# Reading an antibody interface on PBS lyase

The target is a PBS lyase from Cyanobacteriota, possibly a single domain of it.

Target sequence: MNILDRQSDSEKLQHLSDFHPYKPMRPSERLRYLLELRHFLSDWTIACCFHLARQEQWSLTAEQILASLRSPTGFVREAVLAYLRVASPRTLRELLPLLRNDPDRLVATQVTQLMAELGLNSQPRRAV

Starting antibody Fv: VH: QVQLQQSGAELVRPGTSVKISCKASGYTLDDDSFGWVKQRPGHGLEWIGDIYPENGKTNYNEKFKGKATLTADTSSSTAYMQLSSLTSEDSAVYFCATGLLFLDYWGQGTTLTVSS VL: DIQMTQSSSSFSVSLGDRTTITCKASEDVGFFLAWFQQKPGNAPRLLISGANTLRTGVPSRFSGSGSGKDYTLSITSLQTEDVATYYCQQVKSYPYTFGGGTKLEIK

The site is largely helical, including Leu66, Arg70, Arg90, Glu94 and Leu98, with loop residues such as Thr61 and Arg100 alongside. Antibody residues carry H: (heavy) or L: (light), numbered sequentially along each chain, while unprefixed residues belong to the target. All structures and binding effects here are computed and would need experiments to confirm them.

## H:D31E and H:Y52W

H:Asp31 grazes Ala62, and H:Tyr52 lies against Ala62, Glu63 and Leu66. What happens when both grow?

Prediction: The mutant ranks higher than the start and becomes the best design so far. H:Glu31 rests on Ala62 and forms a salt bridge with Arg90, while H:Trp52 keeps the tyrosine's partners. Longer reach and a broader ring may both contribute.

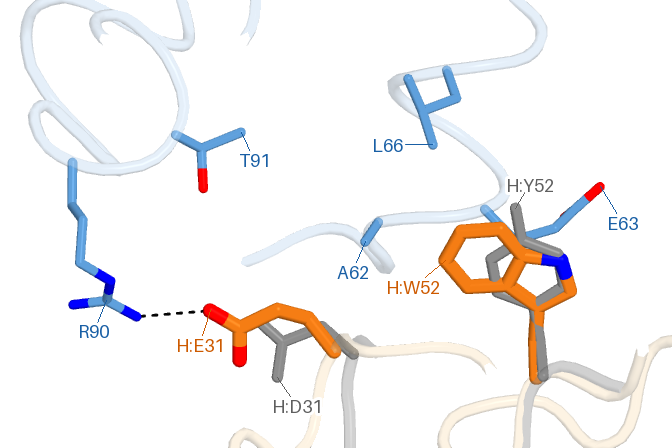
H:D31E and H:Y52W near Ala62, Glu63, Leu66 and Arg90, with old side chains gray, new ones orange and target residues blue. The close-ups each come from a single predicted structure, whose polar contacts are dashed; the text follows the consensus of the predictions, so the two can differ.

## L:F32W

L:Phe32 touches Leu98. How does a larger ring fare?

Prediction: It ranks higher and is carried forward. L:Trp32 also reaches Leu66, Leu69 and Arg70, and the L:Lys92 backbone gains a hydrogen bond to Arg70. The indole probably covers this leucine-rich surface more fully.

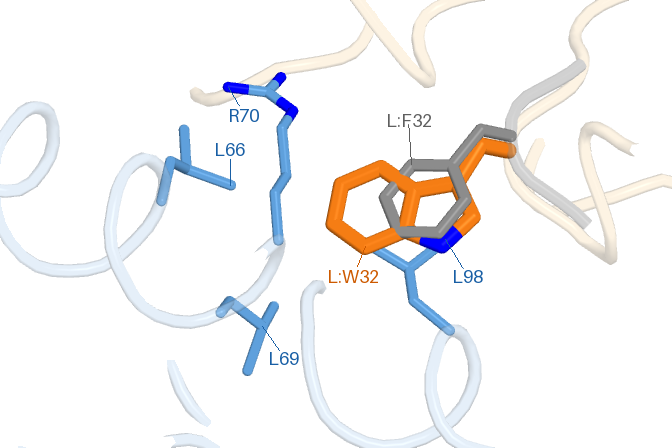
L:F32W with Leu66, Leu69, Arg70 and Leu98.

## L:T53R

L:Thr53 has no lasting target contact. What does arginine do here?

Prediction: The mutant ranks far lower and is dropped. L:Arg53 meets Pro97 and Leu98, but H:Asp32 loses its Arg90 salt bridge and H:Leu100 leaves Glu94 and Leu95. These distant losses may outweigh the gain.

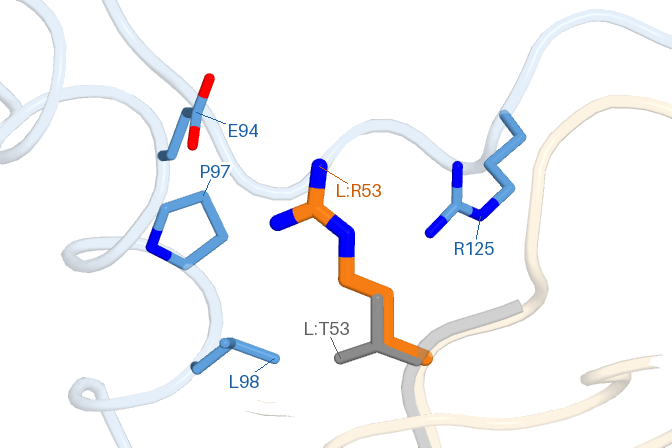
L:T53R near Pro97 and Leu98, with the old binder overlaid on the new pose.

## H:L101M and L:G50S

H:Leu101 touches Leu66, and the L:Gly50 backbone hydrogen-bonds to Arg100. Do these modest swaps matter?

Prediction: The rank is about level, so neither is kept. Methionine adds Leu95 and Leu98, and serine preserves the backbone bond. The extra contacts bring no evident advantage.

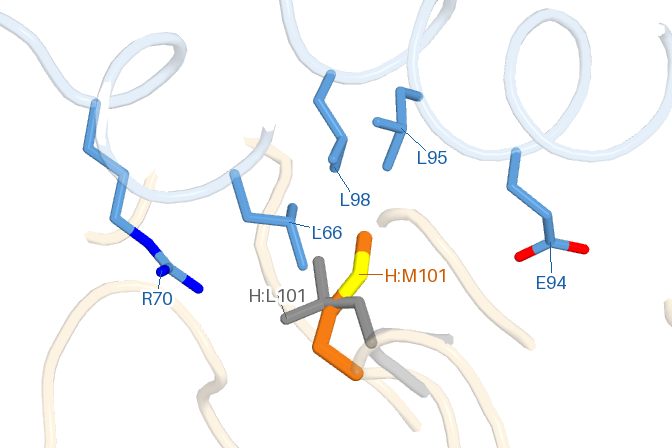
H:L101M among Leu66, Leu95 and Leu98.

## L:R55Y

L:Arg55 forms a salt bridge with Glu94. Can tyrosine stand in?

Prediction: This mutant ranks lower and is set aside. Tyrosine only brushes Arg125 and Arg126, probably a poor exchange for a charge pair.

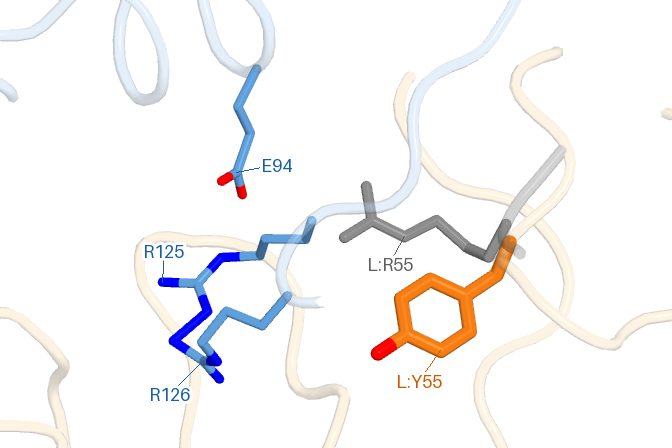
L:R55Y with Glu94, Arg125 and Arg126.

## H:T28I, L:N52D, L:T53R and L:Y96H

H:Thr28 and L:Thr53 make no steady contact. L:Asn52 hydrogen-bonds to Arg100, and L:Tyr96 bonds to and leans on Arg70. How does the combination fare?

Prediction: It ranks higher, and all four swaps enter the best design so far. L:Asp52 forms a salt bridge with Arg100, L:Arg53 touches Pro97, L:His96 retains the Arg70 bond, and H:Ile28 stays clear. L:T53R alone ranked far lower, so context matters. The neighboring aspartate may offset its charge, though no swap can be credited individually.

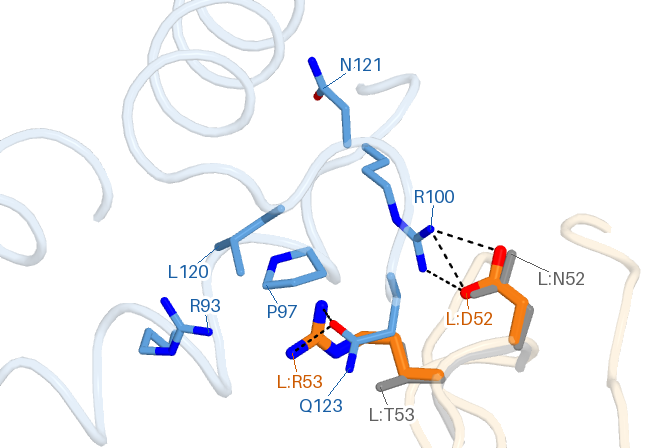
L:N52D and L:T53R near Pro97 and Arg100.

## H:W52K and L:F31D

H:Trp52 covers Ala62, Glu63 and Leu66, while L:Phe31 meets Leu98, Arg100 and Asn101. Can charges replace these rings?

Prediction: The mutant ranks far lower and is discarded, with no reliable placement on the target. Although opposite charges lie nearby, losing aromatic surface over the leucines is a plausible cause.

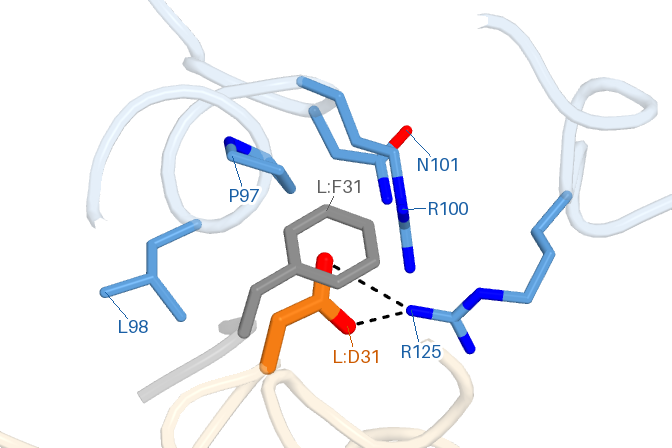
L:F31D near Leu98, Arg100 and Asn101.

## H:E54Y and H:N55Y

H:Glu54 touches Thr61 and bonds to the Ala62 backbone. H:Asn55 hydrogen-bonds to Glu36, Thr61 and Glu63. How do tyrosines fare here?

Prediction: They rank far lower and are dropped. The binding pose is uncertain, but bulky rings probably fit this polar network poorly.

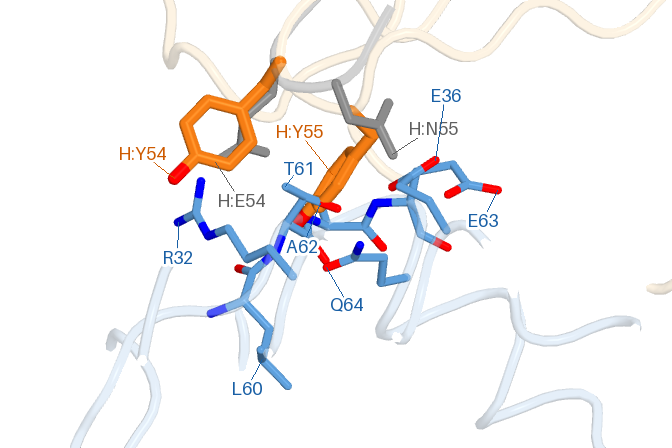
H:E54Y and H:N55Y near Glu36, Thr61, Ala62 and Glu63, overlaid on the earlier design's pose.

## H:Y27F, H:L101R, L:W32Y and L:R55S

H:Tyr27 has no steady partner. H:Leu101 touches Leu66, L:Trp32 spans the leucine patch, and L:Arg55 pairs with Glu94. What follows from changing them together?

Prediction: A far lower rank follows, without a dependable pose, and nothing is kept. Charge among the leucines, a smaller ring and removal of the Glu94 partner could each contribute.

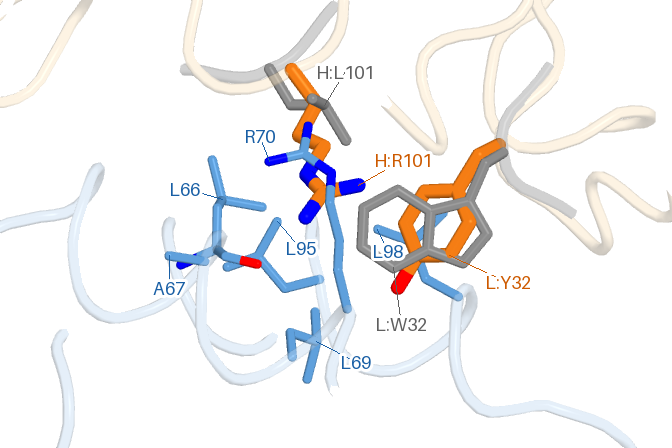
H:L101R and L:W32Y near Leu66, Leu69 and Leu98, overlaid on the earlier design's pose.

## H:D32E

H:Asp32 forms a salt bridge with Arg90. What does a longer acid do?

Prediction: It ranks lower, so aspartate stays. Glutamate finds no steady partner, and L:Trp32 loses Leu66. The bridge seems to depend on length as well as charge.

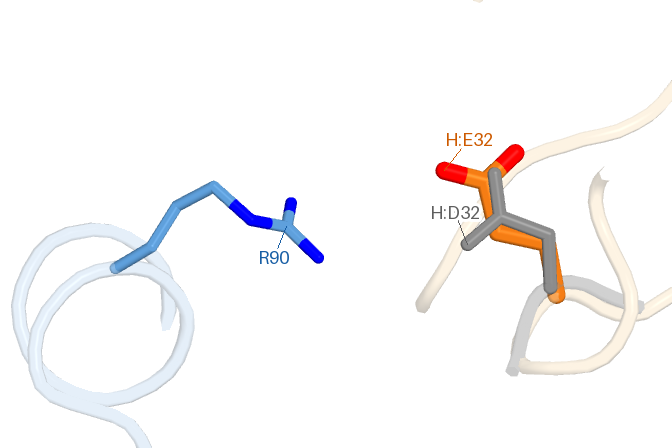
H:D32E with Arg90.

## H:E31L, H:L101T, L:G50S and L:Y94F

H:Glu31 pairs with Arg90, H:Leu101 touches Leu66, the L:Gly50 backbone bonds to Arg100, and L:Tyr94 skims Arg70. Where does this mutant land?

Prediction: It ranks lower and is not kept. H:Leu31 touches Ala62, H:Thr101 shifts to Leu98, L:Ser50 retains the bond, and L:Phe94 has no steady contact. The Arg90 salt bridges vanish, as does the bond from L:His96 to Arg70, which may explain the decline.

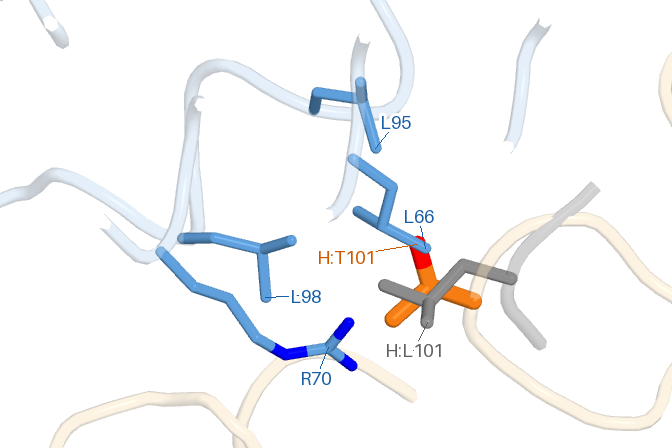
H:L101T with Leu66, Leu95 and Leu98.

## L:K92H

L:Lys92 hydrogen-bonds to Arg70 through its backbone. Does the side chain matter?

Prediction: The rank hardly changes, and lysine stays. Histidine makes the same bond, as expected for a main-chain contact.

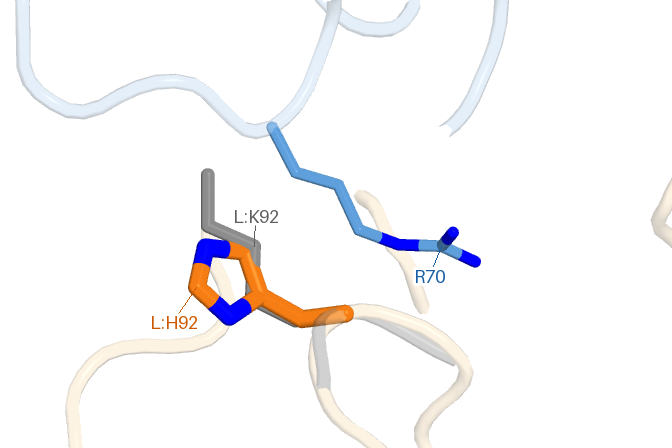
L:K92H with Arg70.

## H:E54R and H:N55K

H:Glu54 and H:Asn55 engage Glu36 and the stretch from Thr61 to Glu63. How does positive charge fare near these acids?

Prediction: The pair ranks lower and is dropped. H:Arg54 has no steady contact, and H:Lys55 merely rests against Glu36. H:Lys57 sits near the like-charged Arg38, and H:Glu31 loses Arg90. Well-placed hydrogen bonds seem to matter more here than opposite charge.

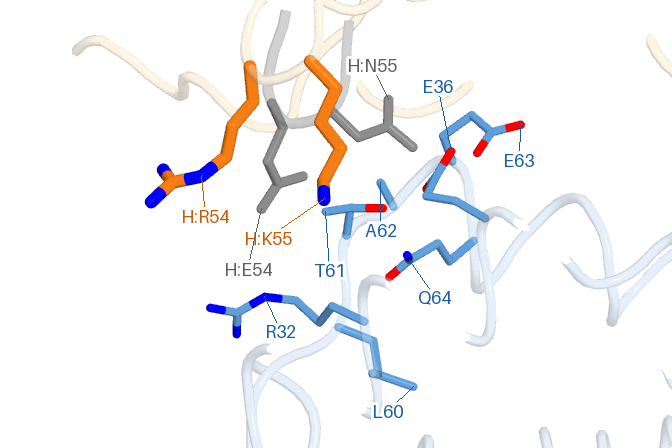
H:E54R and H:N55K near Glu36, Thr61, Ala62 and Glu63.

## H:Y27H, H:L100I, H:F102N and L:G50R

H:Tyr27 lacks a steady contact. H:Leu100 meets Glu94 and Leu95, H:Phe102 meets Leu98, and the L:Gly50 backbone bonds to Arg100. What do these swaps do together?

Prediction: The mutant ranks far lower and is discarded. The pose moves and the Arg90 salt bridges break. H:His27 stays clear, H:Ile100 touches Leu66 and Leu95, and H:Asn102 scarcely reaches Leu98. L:Arg50 touches Leu98 and pairs with Asp102 but approaches Arg77. Its bulk and the lost ring may both unsettle the fit.

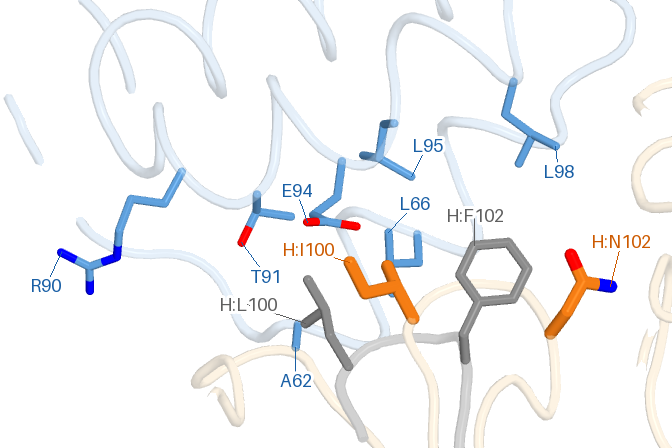
H:L100I and H:F102N near Leu66, Glu94, Leu95 and Leu98.

## L:F31S, L:W32M, L:L54Y and L:V91D

L:Phe31 and L:Trp32 flank Leu98, L:Leu54 touches Arg125, and the L:Val91 backbone bonds to Arg70. How does this set compare?

Prediction: It ranks far lower and is dropped. In a shifted pose, L:Met32 only grazes Arg70 and Leu98, the other new residues lack steady contacts, and the Arg70 hydrogen bonds disappear. Removing both rings is a likely contributor.

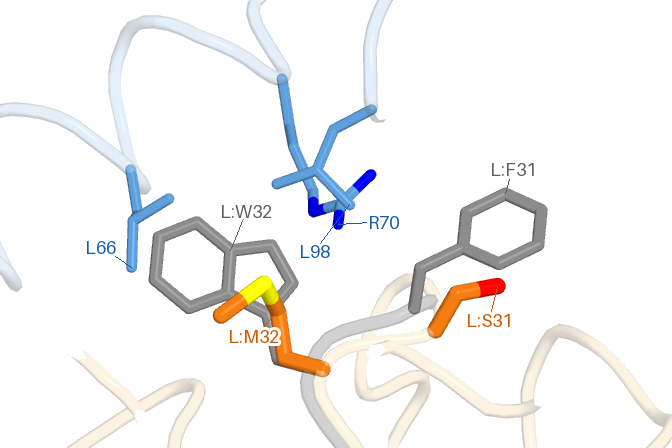
L:F31S and L:W32M near Leu66, Arg70 and Leu98, with the old binder overlaid on the new pose.

## H:D32Q

H:Asp32 pairs with Arg90. Can a neutral amide serve?

Prediction: Glutamine ranks far lower and is not kept. It makes no steady contact, and the light chain loses contacts with Leu66, Arg70 and Asn101. Together with H:D32E, this suggests that a short acid helps seat the whole interface.

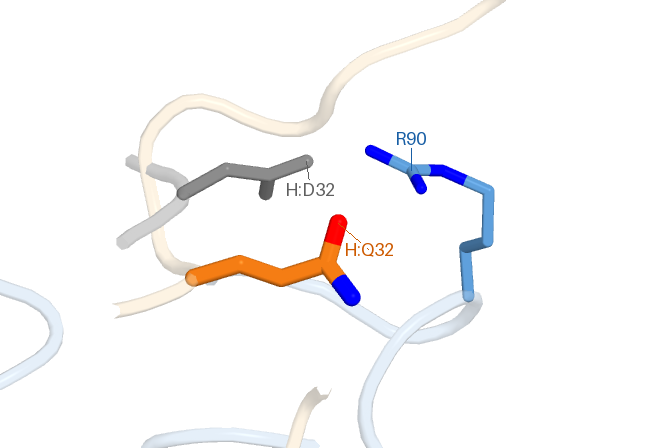
H:D32Q with Arg90.

## H:G99E and L:R53M

H:Gly99 lies just within reach of Arg90, and L:Arg53 touches Pro97. What do glutamate and methionine bring?

Prediction: The mutant ranks far lower and is set aside. L:Met53 touches Pro97 and Leu98, but H:Glu99 finds no partner and H:Asp32 loses Arg90. Glutamate may crowd that salt bridge, though the swaps cannot be separated.

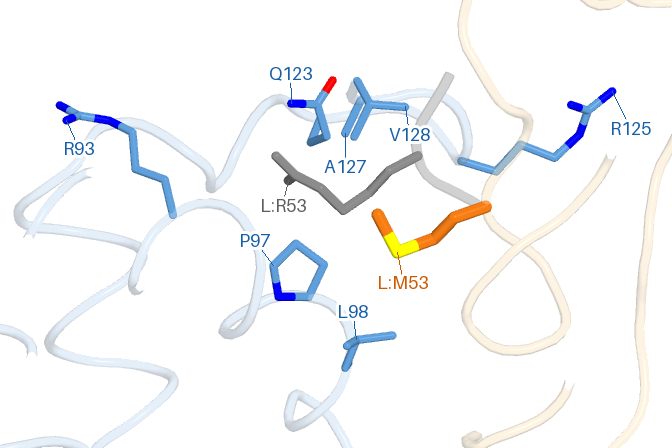
L:R53M near Pro97 and Leu98.

## What this target wants from a binder

The best design overall carries H:T28I, H:D31E, H:Y52W, L:F32W, L:N52D, L:T53R and L:Y96H. It ranks far higher than the start, with a confidently predicted interface.

Final sequence: VH: QVQLQQSGAELVRPGTSVKISCKASGYILDEDSFGWVKQRPGHGLEWIGDIWPENGKTNYNEKFKGKATLTADTSSSTAYMQLSSLTSEDSAVYFCATGLLFLDYWGQGTTLTVSS VL: DIQMTQSSSSFSVSLGDRTTITCKASEDVGFWLAWFQQKPGNAPRLLISGADRLRTGVPSRFSGSGSGKDYTLSITSLQTEDVATYYCQQVKSYPHTFGGGTKLEIK

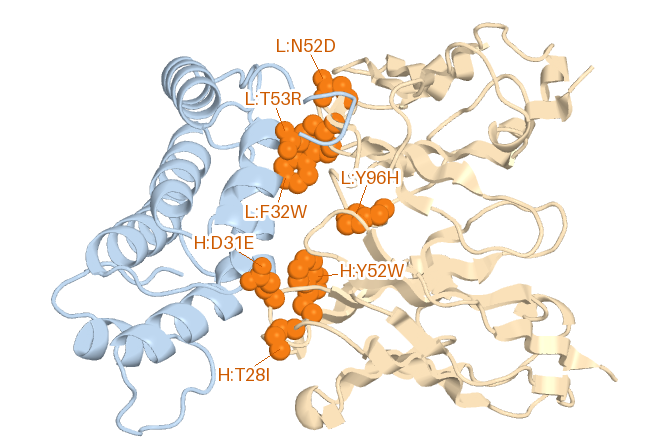
The final complex, with the target pale blue, the binder pale orange and side chains that differ from the start as orange spheres.

The predictions favor nonpolar cover over Leu66, Leu69, Leu95 and Leu98. The clearest case is tryptophan at L:32, accompanied by aromatics at H:52, H:102 and L:31 and aliphatic side chains at H:100 and H:101.

Around that patch, they favor well-placed charges: H:Asp32 and H:Glu31 for Arg90, L:Arg55 for Glu94 and, with less direct evidence, L:Asp52 for Arg100. H:Glu54 and H:Asn55 supply hydrogen bonds around Thr61. Arg70 bonds to L:His96 and the backbone of L:91 and L:92, and the latter tolerates histidine.

They disfavor lengthening or neutralizing H:Asp32, trading the central rings for small or charged residues, putting tyrosines or long basic side chains at H:54 and H:55, and adding L:Arg53 on its own. A new contact is no advantage if it displaces the established salt bridges.